The target was the ribosome maturation factor RimM from Actinomycetota, with the sequence: MTDASDSDPARLLVGEIGKPHGTDGEAYMVAISDDPHRFDPGSRLVHGNGTPLVVEGSRIHRGTRLLVKFEGVDSRNAAELLRGPVYVNEDQRRDLEEGHYWQHELVGCRVLTVAGNDVGEVSGVVEGPAQDLISVAHEDKTFLVPLVKEIVVDVDIDARRVTIAPPAGLLD

The starting design was a 69-residue minibinder: RRRRLYFRLAGFLIEIDEDDDADFMPARVRRDGRVITILAMKVSDNFFIVKFRDDGREEVLALRRKDAQ

In silico complex, binder last:
């Protein structure tokens, strides 16, 4: 019926490991968690087969799709054996500190400049080559805004509002 | 009073011709023998944004003066 552990909290499904990428143990993964830090280096996960996993590195490939490397998984054959679901213990606390927002918390937020001008709506968090970005949709346009404190100056999740200070040229 | 700043970031070599009075500065982004000439956006004396297209993908990089070569 239920196997919520007598000794452990229930597991929360956070992703699905797919095919290997390359020969060094990376794999594609679909992220089901909206925590943008769920797959940061050092994160502890549990494979559906019970194997504990520790993230060595990860990066957003596209939308909810990631490339992930786990400690000790160092070959294509090893990565192939990890296809399947991954979980975290339910008692892990979300981190809502500034700059540590989850994708689901940001998506749908109205984006305004510090002057109050409407920029659009957050449509996602995307991987950039040096830092993460938010994608901001406005009519037929999408803007990429670096998720750094110099530009994203306020995030109010309860008000569904993100405030930015974009330099001239960023939104063109 | 021009200076040239150099950054190595995410596989790119980025040169910015810094101008104290300009919001936009000539810059070059180099990778794999290719050079893309752009205007860097000045956010502050210590922080710059470059935006360019590489392999059909828009790239946006934040560059901090402390990380210049």
């Amino acid at each position: 019926m239920t196997d919520a552990s007598d000794s452990d909290p229930a597991r929360l499904l956070v992703g699905e490991i797919g095919k290997p990428h390359g020969t060094d143990g990376e794999a594609y993964m679909v992220a089901i968690s909206d925590d943008p830090h769920r797959f940061d280096p050092g994160s502890r996960l549990v494979h559906g087969n019970g194997t504990p996993l520790v993230v060595e590195g990860s990066r957003i490939h596209r939308g909810t799709r990631l490339l992930v490397k786990f400690e000790g998984v160092d070959s294509r054959n090893a990565a192939e054996l990890l296809r399947g679901p991954v979980y975290v213990n339910e008692d892990q606390r979300r981190d809502l500190e500034e700059g540590h927002y989850w994708q689901h918390e940001l998506v749908g937020c109205r984006v305004l400049t510090v002057a109050g001008n409407d920029v659009g709506e957050v449509s996602g968090v995307v991987e950039g080559p040096a830092q993460d970005l938010i994608s901001v949709a406005h009519e037929d346009k999408t803007f990429l805004v670096p998720l750094v404190k110099e530009i994203v100056v306020d995030v109010d999740i309860d008000a569904r509002r993100v405030t930015i200070a974009p330099p001239a040229g960023l939104l063109d | 009073r021009r200076r040239r700043l150099y950054f190595r970031l995410a596989g790119f070599l980025i040169e910015i011709d810094e101008d104290d009075d300009a919001d936009f500065m000539p810059a070059r982004v180099r990778r794999d023998g290719r050079v893309i000439t752009i205007l860097a956006m000045k956010v502050s004396d210590n922080f710059f944004i470059v935006k360019f297209r590489d392999d059909g993908r828009e790239e946006v990089l934040a560059l901090r003066r402390k990380d210049a070569q």

The site lay toward the C-terminal end of the target. There, strands presented the nonpolar L133, L144 and P146, while loops contributed P129, A130 and Q131, then V148, E150 and I151, and the stretch from P167 to D172. All structures and effects on binding reported here were computed, not measured. Each variant was built from the parent sequence, the best design up to that point, and compared with it.

The first variant carried A62→L in strand 6 of the binder. A62 had no assignable contacts, because the starting design could not be placed reliably on the target. The edit was predicted to be deleterious and was discarded. The variant could not be placed either, so no contact explained the result.

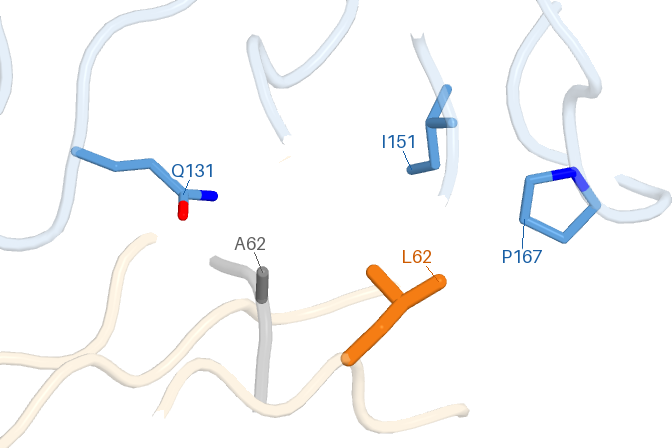
The A62→L edit near target Q131, I151 and P167, with the old side chain in gray, the new one in orange and target residues in blue. Only one of the repeated predictions is pictured each time, with dashes for its possible hydrogen bonds; the text goes by what most predictions agree on, which may be fewer bonds.

I49→A and K51→D shortened a nonpolar side chain and reversed a charge in binder strand 5, again at positions without defined partners. Together they were predicted to be deleterious, and the parent sequence stood. The binding mode remained uncertain, and the two effects could not be separated.

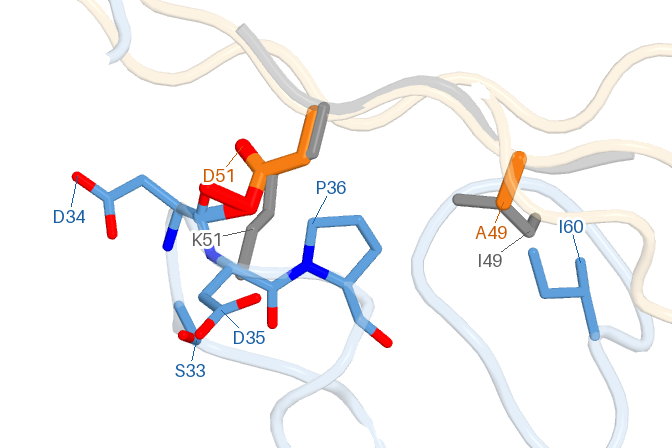
I49→A and K51→D, with the old binder superimposed on the new pose, near target S33, D34, D35, P36 and I60.

In binder strand 4, L39→K replaced a leucine whose contacts were likewise undefined. This edit was predicted to be strongly beneficial, and the variant became the parent sequence. The binder now adopted a well-defined position, yet K39 made no lasting contact with the target. A charge here may have favored the binder's fold or discouraged competing orientations, but the contacts did not account for the gain.

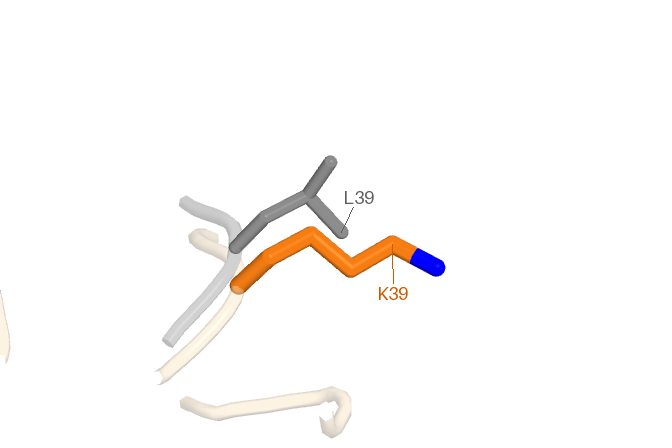
The L39→K edit, with no target residue close enough to be drawn.

E58→V removed a strand 6 glutamate that grazed target L144. The substitution was predicted to be deleterious and was not kept. Valine made equally marginal contact with that leucine, suggesting that a soluble side chain had been given up for no extra packing.

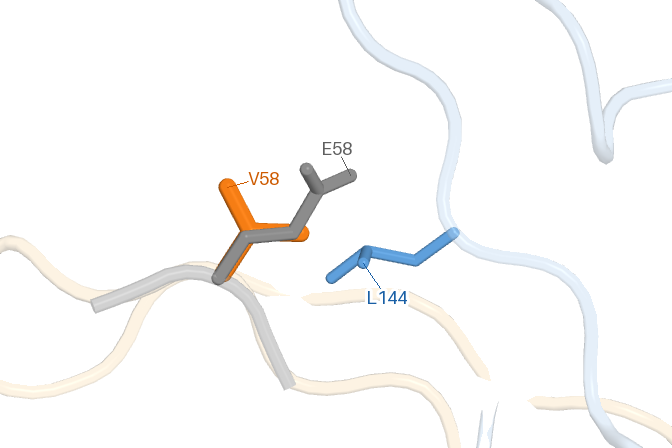
The E58→V edit beside target L144.

Binder V43, in strand 4, rested against target I151 and P167. Lengthening it through V43→M was predicted to be neutral, so valine stayed. Methionine kept both contacts and also reached target E150, but valine apparently supplied the useful nonpolar contact already.

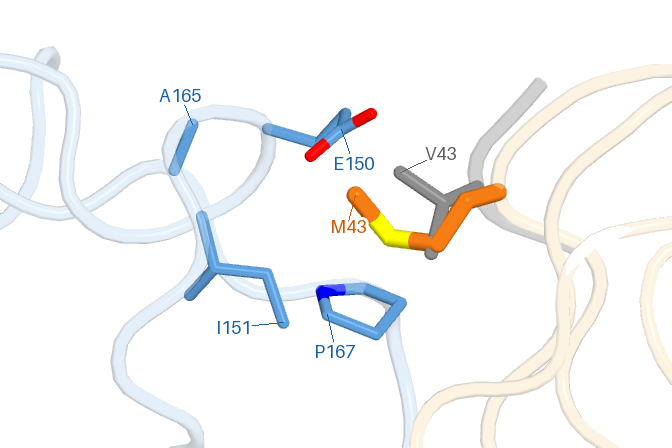
The V43→M edit among target E150, I151, A165 and P167.

F24→R put a charged side chain in place of a strand 3 aromatic ring that lay against target A168 and G169. The predicted effect was neutral, leaving the parent sequence unchanged. Arginine only brushed the same two residues, which implied that close packing here contributed little.

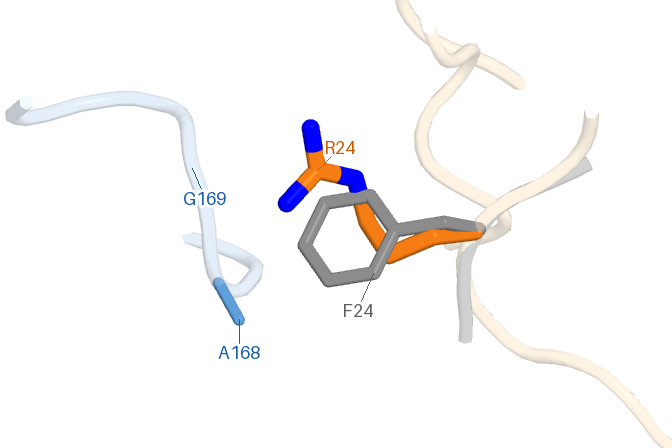
The F24→R edit beside target A168 and G169.

Another variant combined M41→E with R64→K. Binder M41, in strand 4, contacted target P167, A168, G169 and L170, while R64, in strand 6, formed a salt bridge with target E150. The pair was predicted to be strongly deleterious and was rejected. The binder no longer had a reliable placement. A carboxylate would plausibly be costly against that largely nonpolar loop, and lysine might not reproduce arginine's salt-bridge geometry, but neither edit was tested alone.

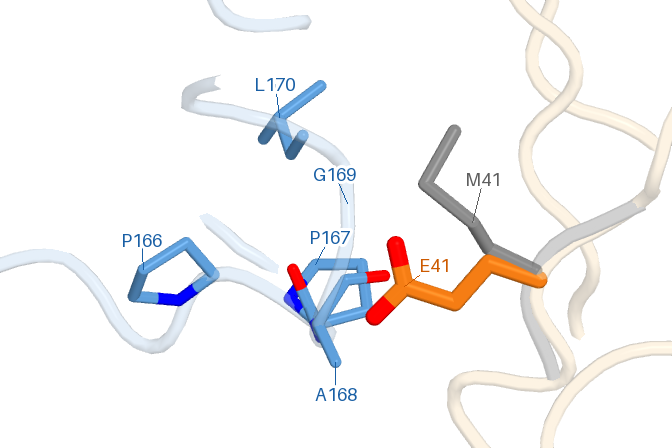
M41→E, superimposed on the parent's pose, beside target residues P166 to L170.

A10→M and A62→Y enlarged two binder alanines. A10 sat in a loop against target P129, and the backbone of A62 hydrogen-bonded to target Q131. This variant was predicted to be strongly deleterious and was also dropped. No dependable complex emerged, perhaps because added bulk at one or both positions kept the binder's backbone from approaching the target.

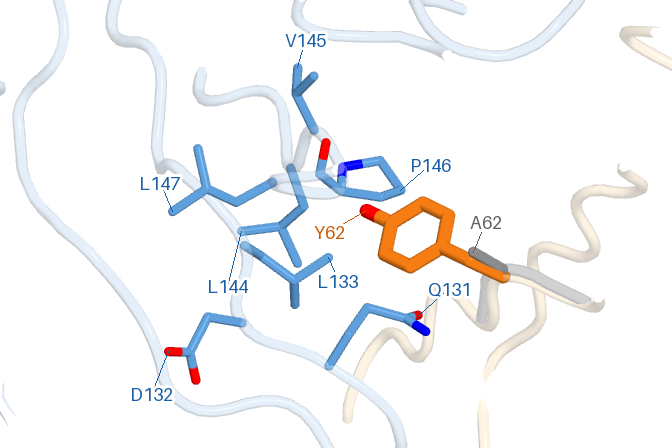
A62→Y, superimposed on the parent's pose, near target Q131, L133, L144 and P146.

A10→G removed the methyl group that met target P129, and the accompanying E18→Y altered a strand 2 residue with no persistent target contact. The combination was predicted to be beneficial, and both edits entered the parent sequence. G10 only skimmed target P129, Y18 found no stable partner, and binder L61 gained packing against target A130. Glycine may have let the loop settle differently, although a contribution from tyrosine could not be excluded.

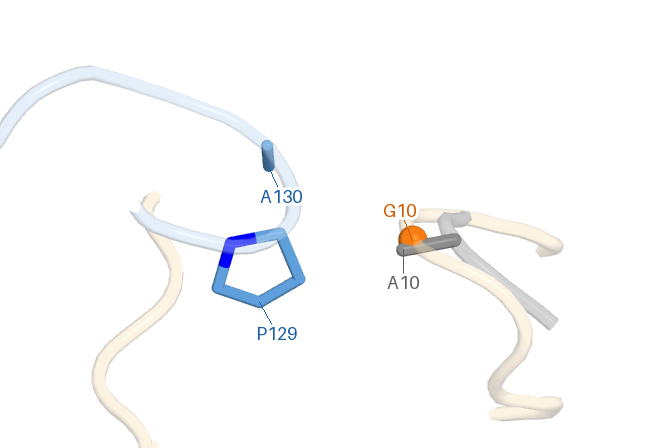
The A10→G edit beside target P129 and A130.

Binder strand 5 was then edited with I49→L and K51→N. I49 lightly touched target P146, I151, P167 and L170, and K51 hydrogen-bonded to the backbone of target L170 and D172. The prediction was strongly deleterious, and neither edit was retained. The defined binding mode disappeared. Asparagine may have been too short to reach the target's terminal backbone, or leucine's different branching may have fitted poorly.

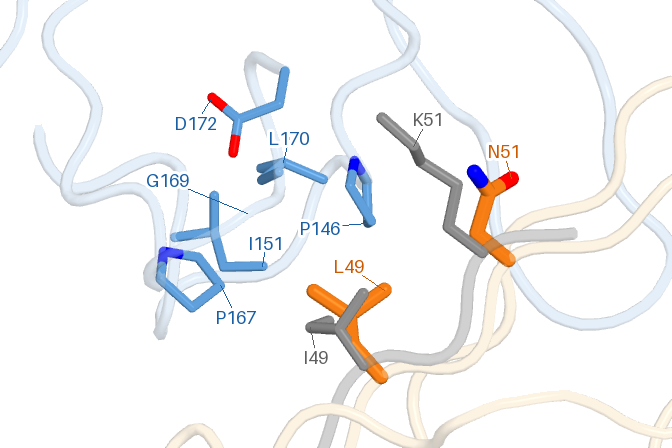
I49→L and K51→N among target P146, I151, P167, G169, L170 and D172.

F47→L and V60→A reduced two nonpolar side chains. F47, in binder strand 5, lay against target V148, E150 and I151, and V60, in strand 6, against target L144 and P146. Predicted to be deleterious, the variant was set aside. L47 kept only target E150, and A60 made just glancing contacts with target Q131, L133, L144 and P146. Binder E58 lost packing on target L144, whereas I49 and A62 gained packing on target I151 and V148, respectively. Thinner coverage of the target's nonpolar strands was a plausible cause.

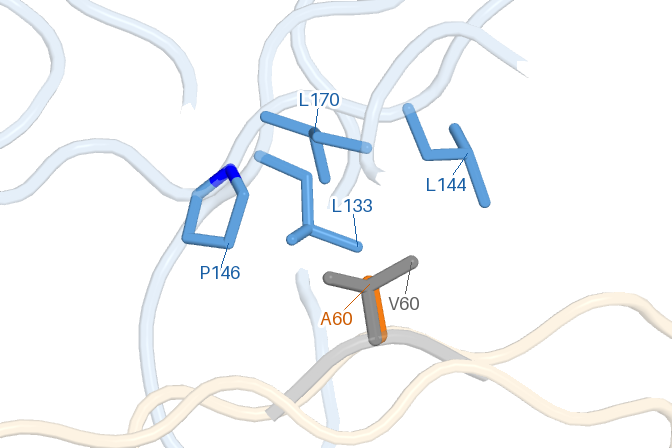
The V60→A edit facing target L133, L144, P146 and L170.

A62→D introduced a carboxylate at the binder position whose backbone bonded to target Q131. On its own, this edit was predicted to be strongly deleterious, so alanine remained. The binder could no longer be positioned with confidence. Together with the leucine and tyrosine variants, this suggested a close approach with little tolerance for bulk or charge.

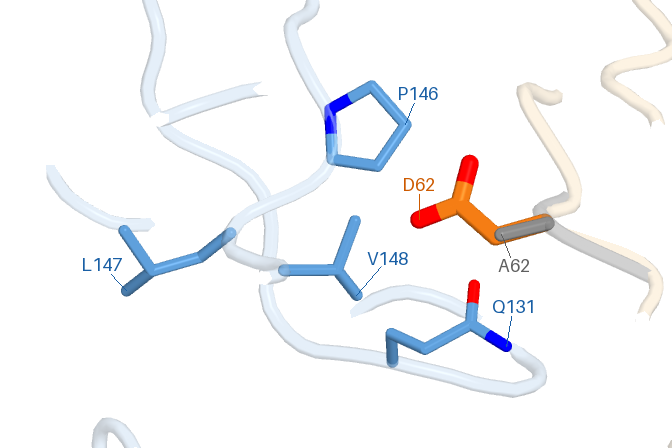
A62→D, superimposed on the parent's pose, near target Q131, P146, L147 and V148.

The neighboring binder residue, which pressed against target P129 and A130, was shortened by L61→A. The edit was predicted to be beneficial and was carried forward. A61 touched target P129, A130 and Q131 only lightly, but binder I49 gained packing against target I151 and P167, and A62 against target P146. Meanwhile, binder F24 lost its contact with target G169, and M41 those with target P167 and A168. The smaller side chain probably allowed the sheet to reseat in favor of strands 5 and 6.

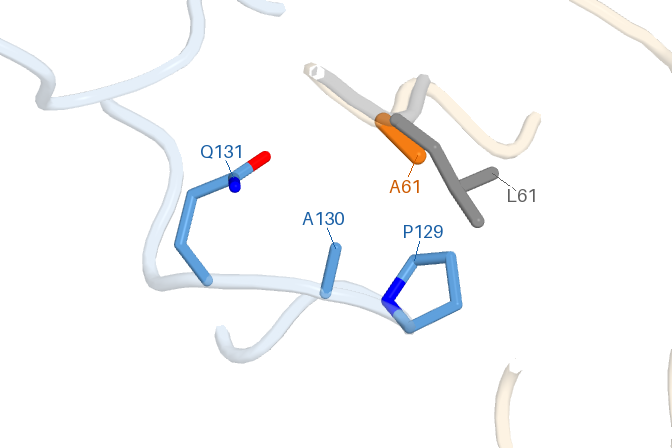
The L61→A edit beside target P129, A130 and Q131.

E59→Q removed the charge from a strand 6 residue that leaned on target P129. Its effect was predicted to be neutral, and the parent sequence kept glutamate. Glutamine met the proline more loosely, so neither the charge nor that packing seemed decisive.

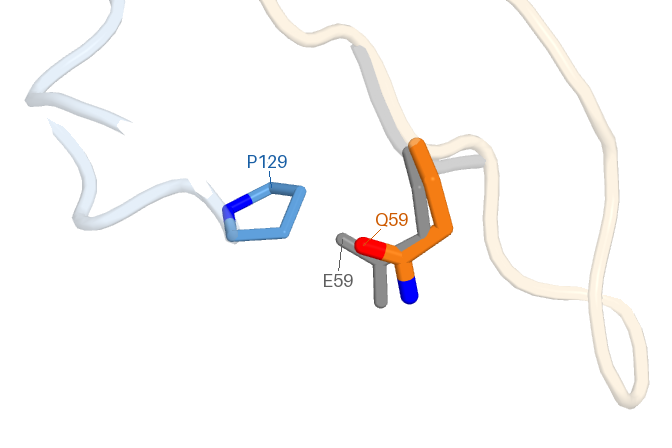
The E59→Q edit beside target P129.

L9→V was paired with a repeat of F47→L. In this parent sequence, L9 in strand 1 contacted target P129 and A130, and F47 contacted target E150 and I151. The pair was predicted to be beneficial, and both edits were adopted. V9 retained both partners, while L47 kept only target E150. Binder G10 gained a backbone-to-backbone hydrogen bond with target P129, M41 and V43 gained packing on target P167 and I151, respectively, and K51 lost a hydrogen bond to the backbone of target G169. The shorter valine may have let the loop draw closer, though its effect was not isolated. The result also pointed to V60→A as the likelier liability in the earlier F47→L variant, albeit in a different parent.

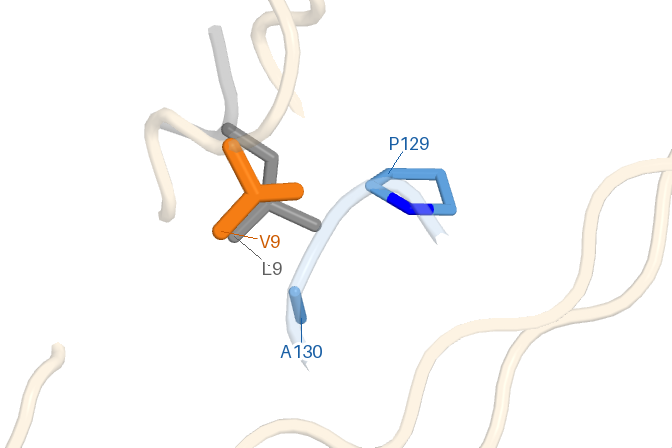
The L9→V edit beside target P129 and A130.

The best design overall carried L9→V, A10→G, E18→Y, L39→K, F47→L and L61→A. It was predicted to be far better than the start, had a confidently modelled interface, and read: RRRRLYFRVGGFLIEIDYDDDADFMPARVRRDGRVITIKAMKVSDNLFIVKFRDDGREEVAALRRKDAQ

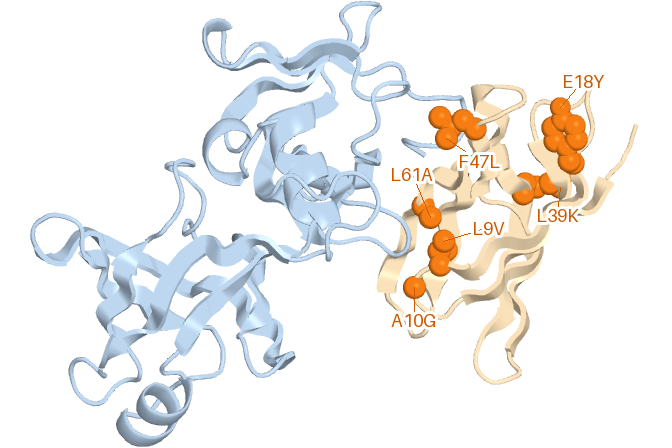
The final complex, with the target in pale blue, the binder in pale orange and side chains that differ from the start as orange spheres.

Against this target, the predictions favored a binder sheet with a nonpolar face: M41, V43 and I49 covering the patch formed by target I151, P167 and L170, and V60 covering target L133, L144 and P146. Two long, basic binder side chains complemented it, with K51 reaching the backbone of target L170 and D172, and R64 pairing with target E150. Most of these positions were probed only through paired edits, so their individual importance remained an inference. Small residues were favored at binder positions 9, 10, 61 and 62, where the backbones of G10 and A62 hydrogen-bonded to target P129 and Q131. Lysine was strongly preferred to leucine at position 39, despite lacking a direct partner. The predictions argued against bulk or negative charge at position 62 and valine at 58 and, less certainly, against an acid at 41 or shorter side chains at 51 and 60.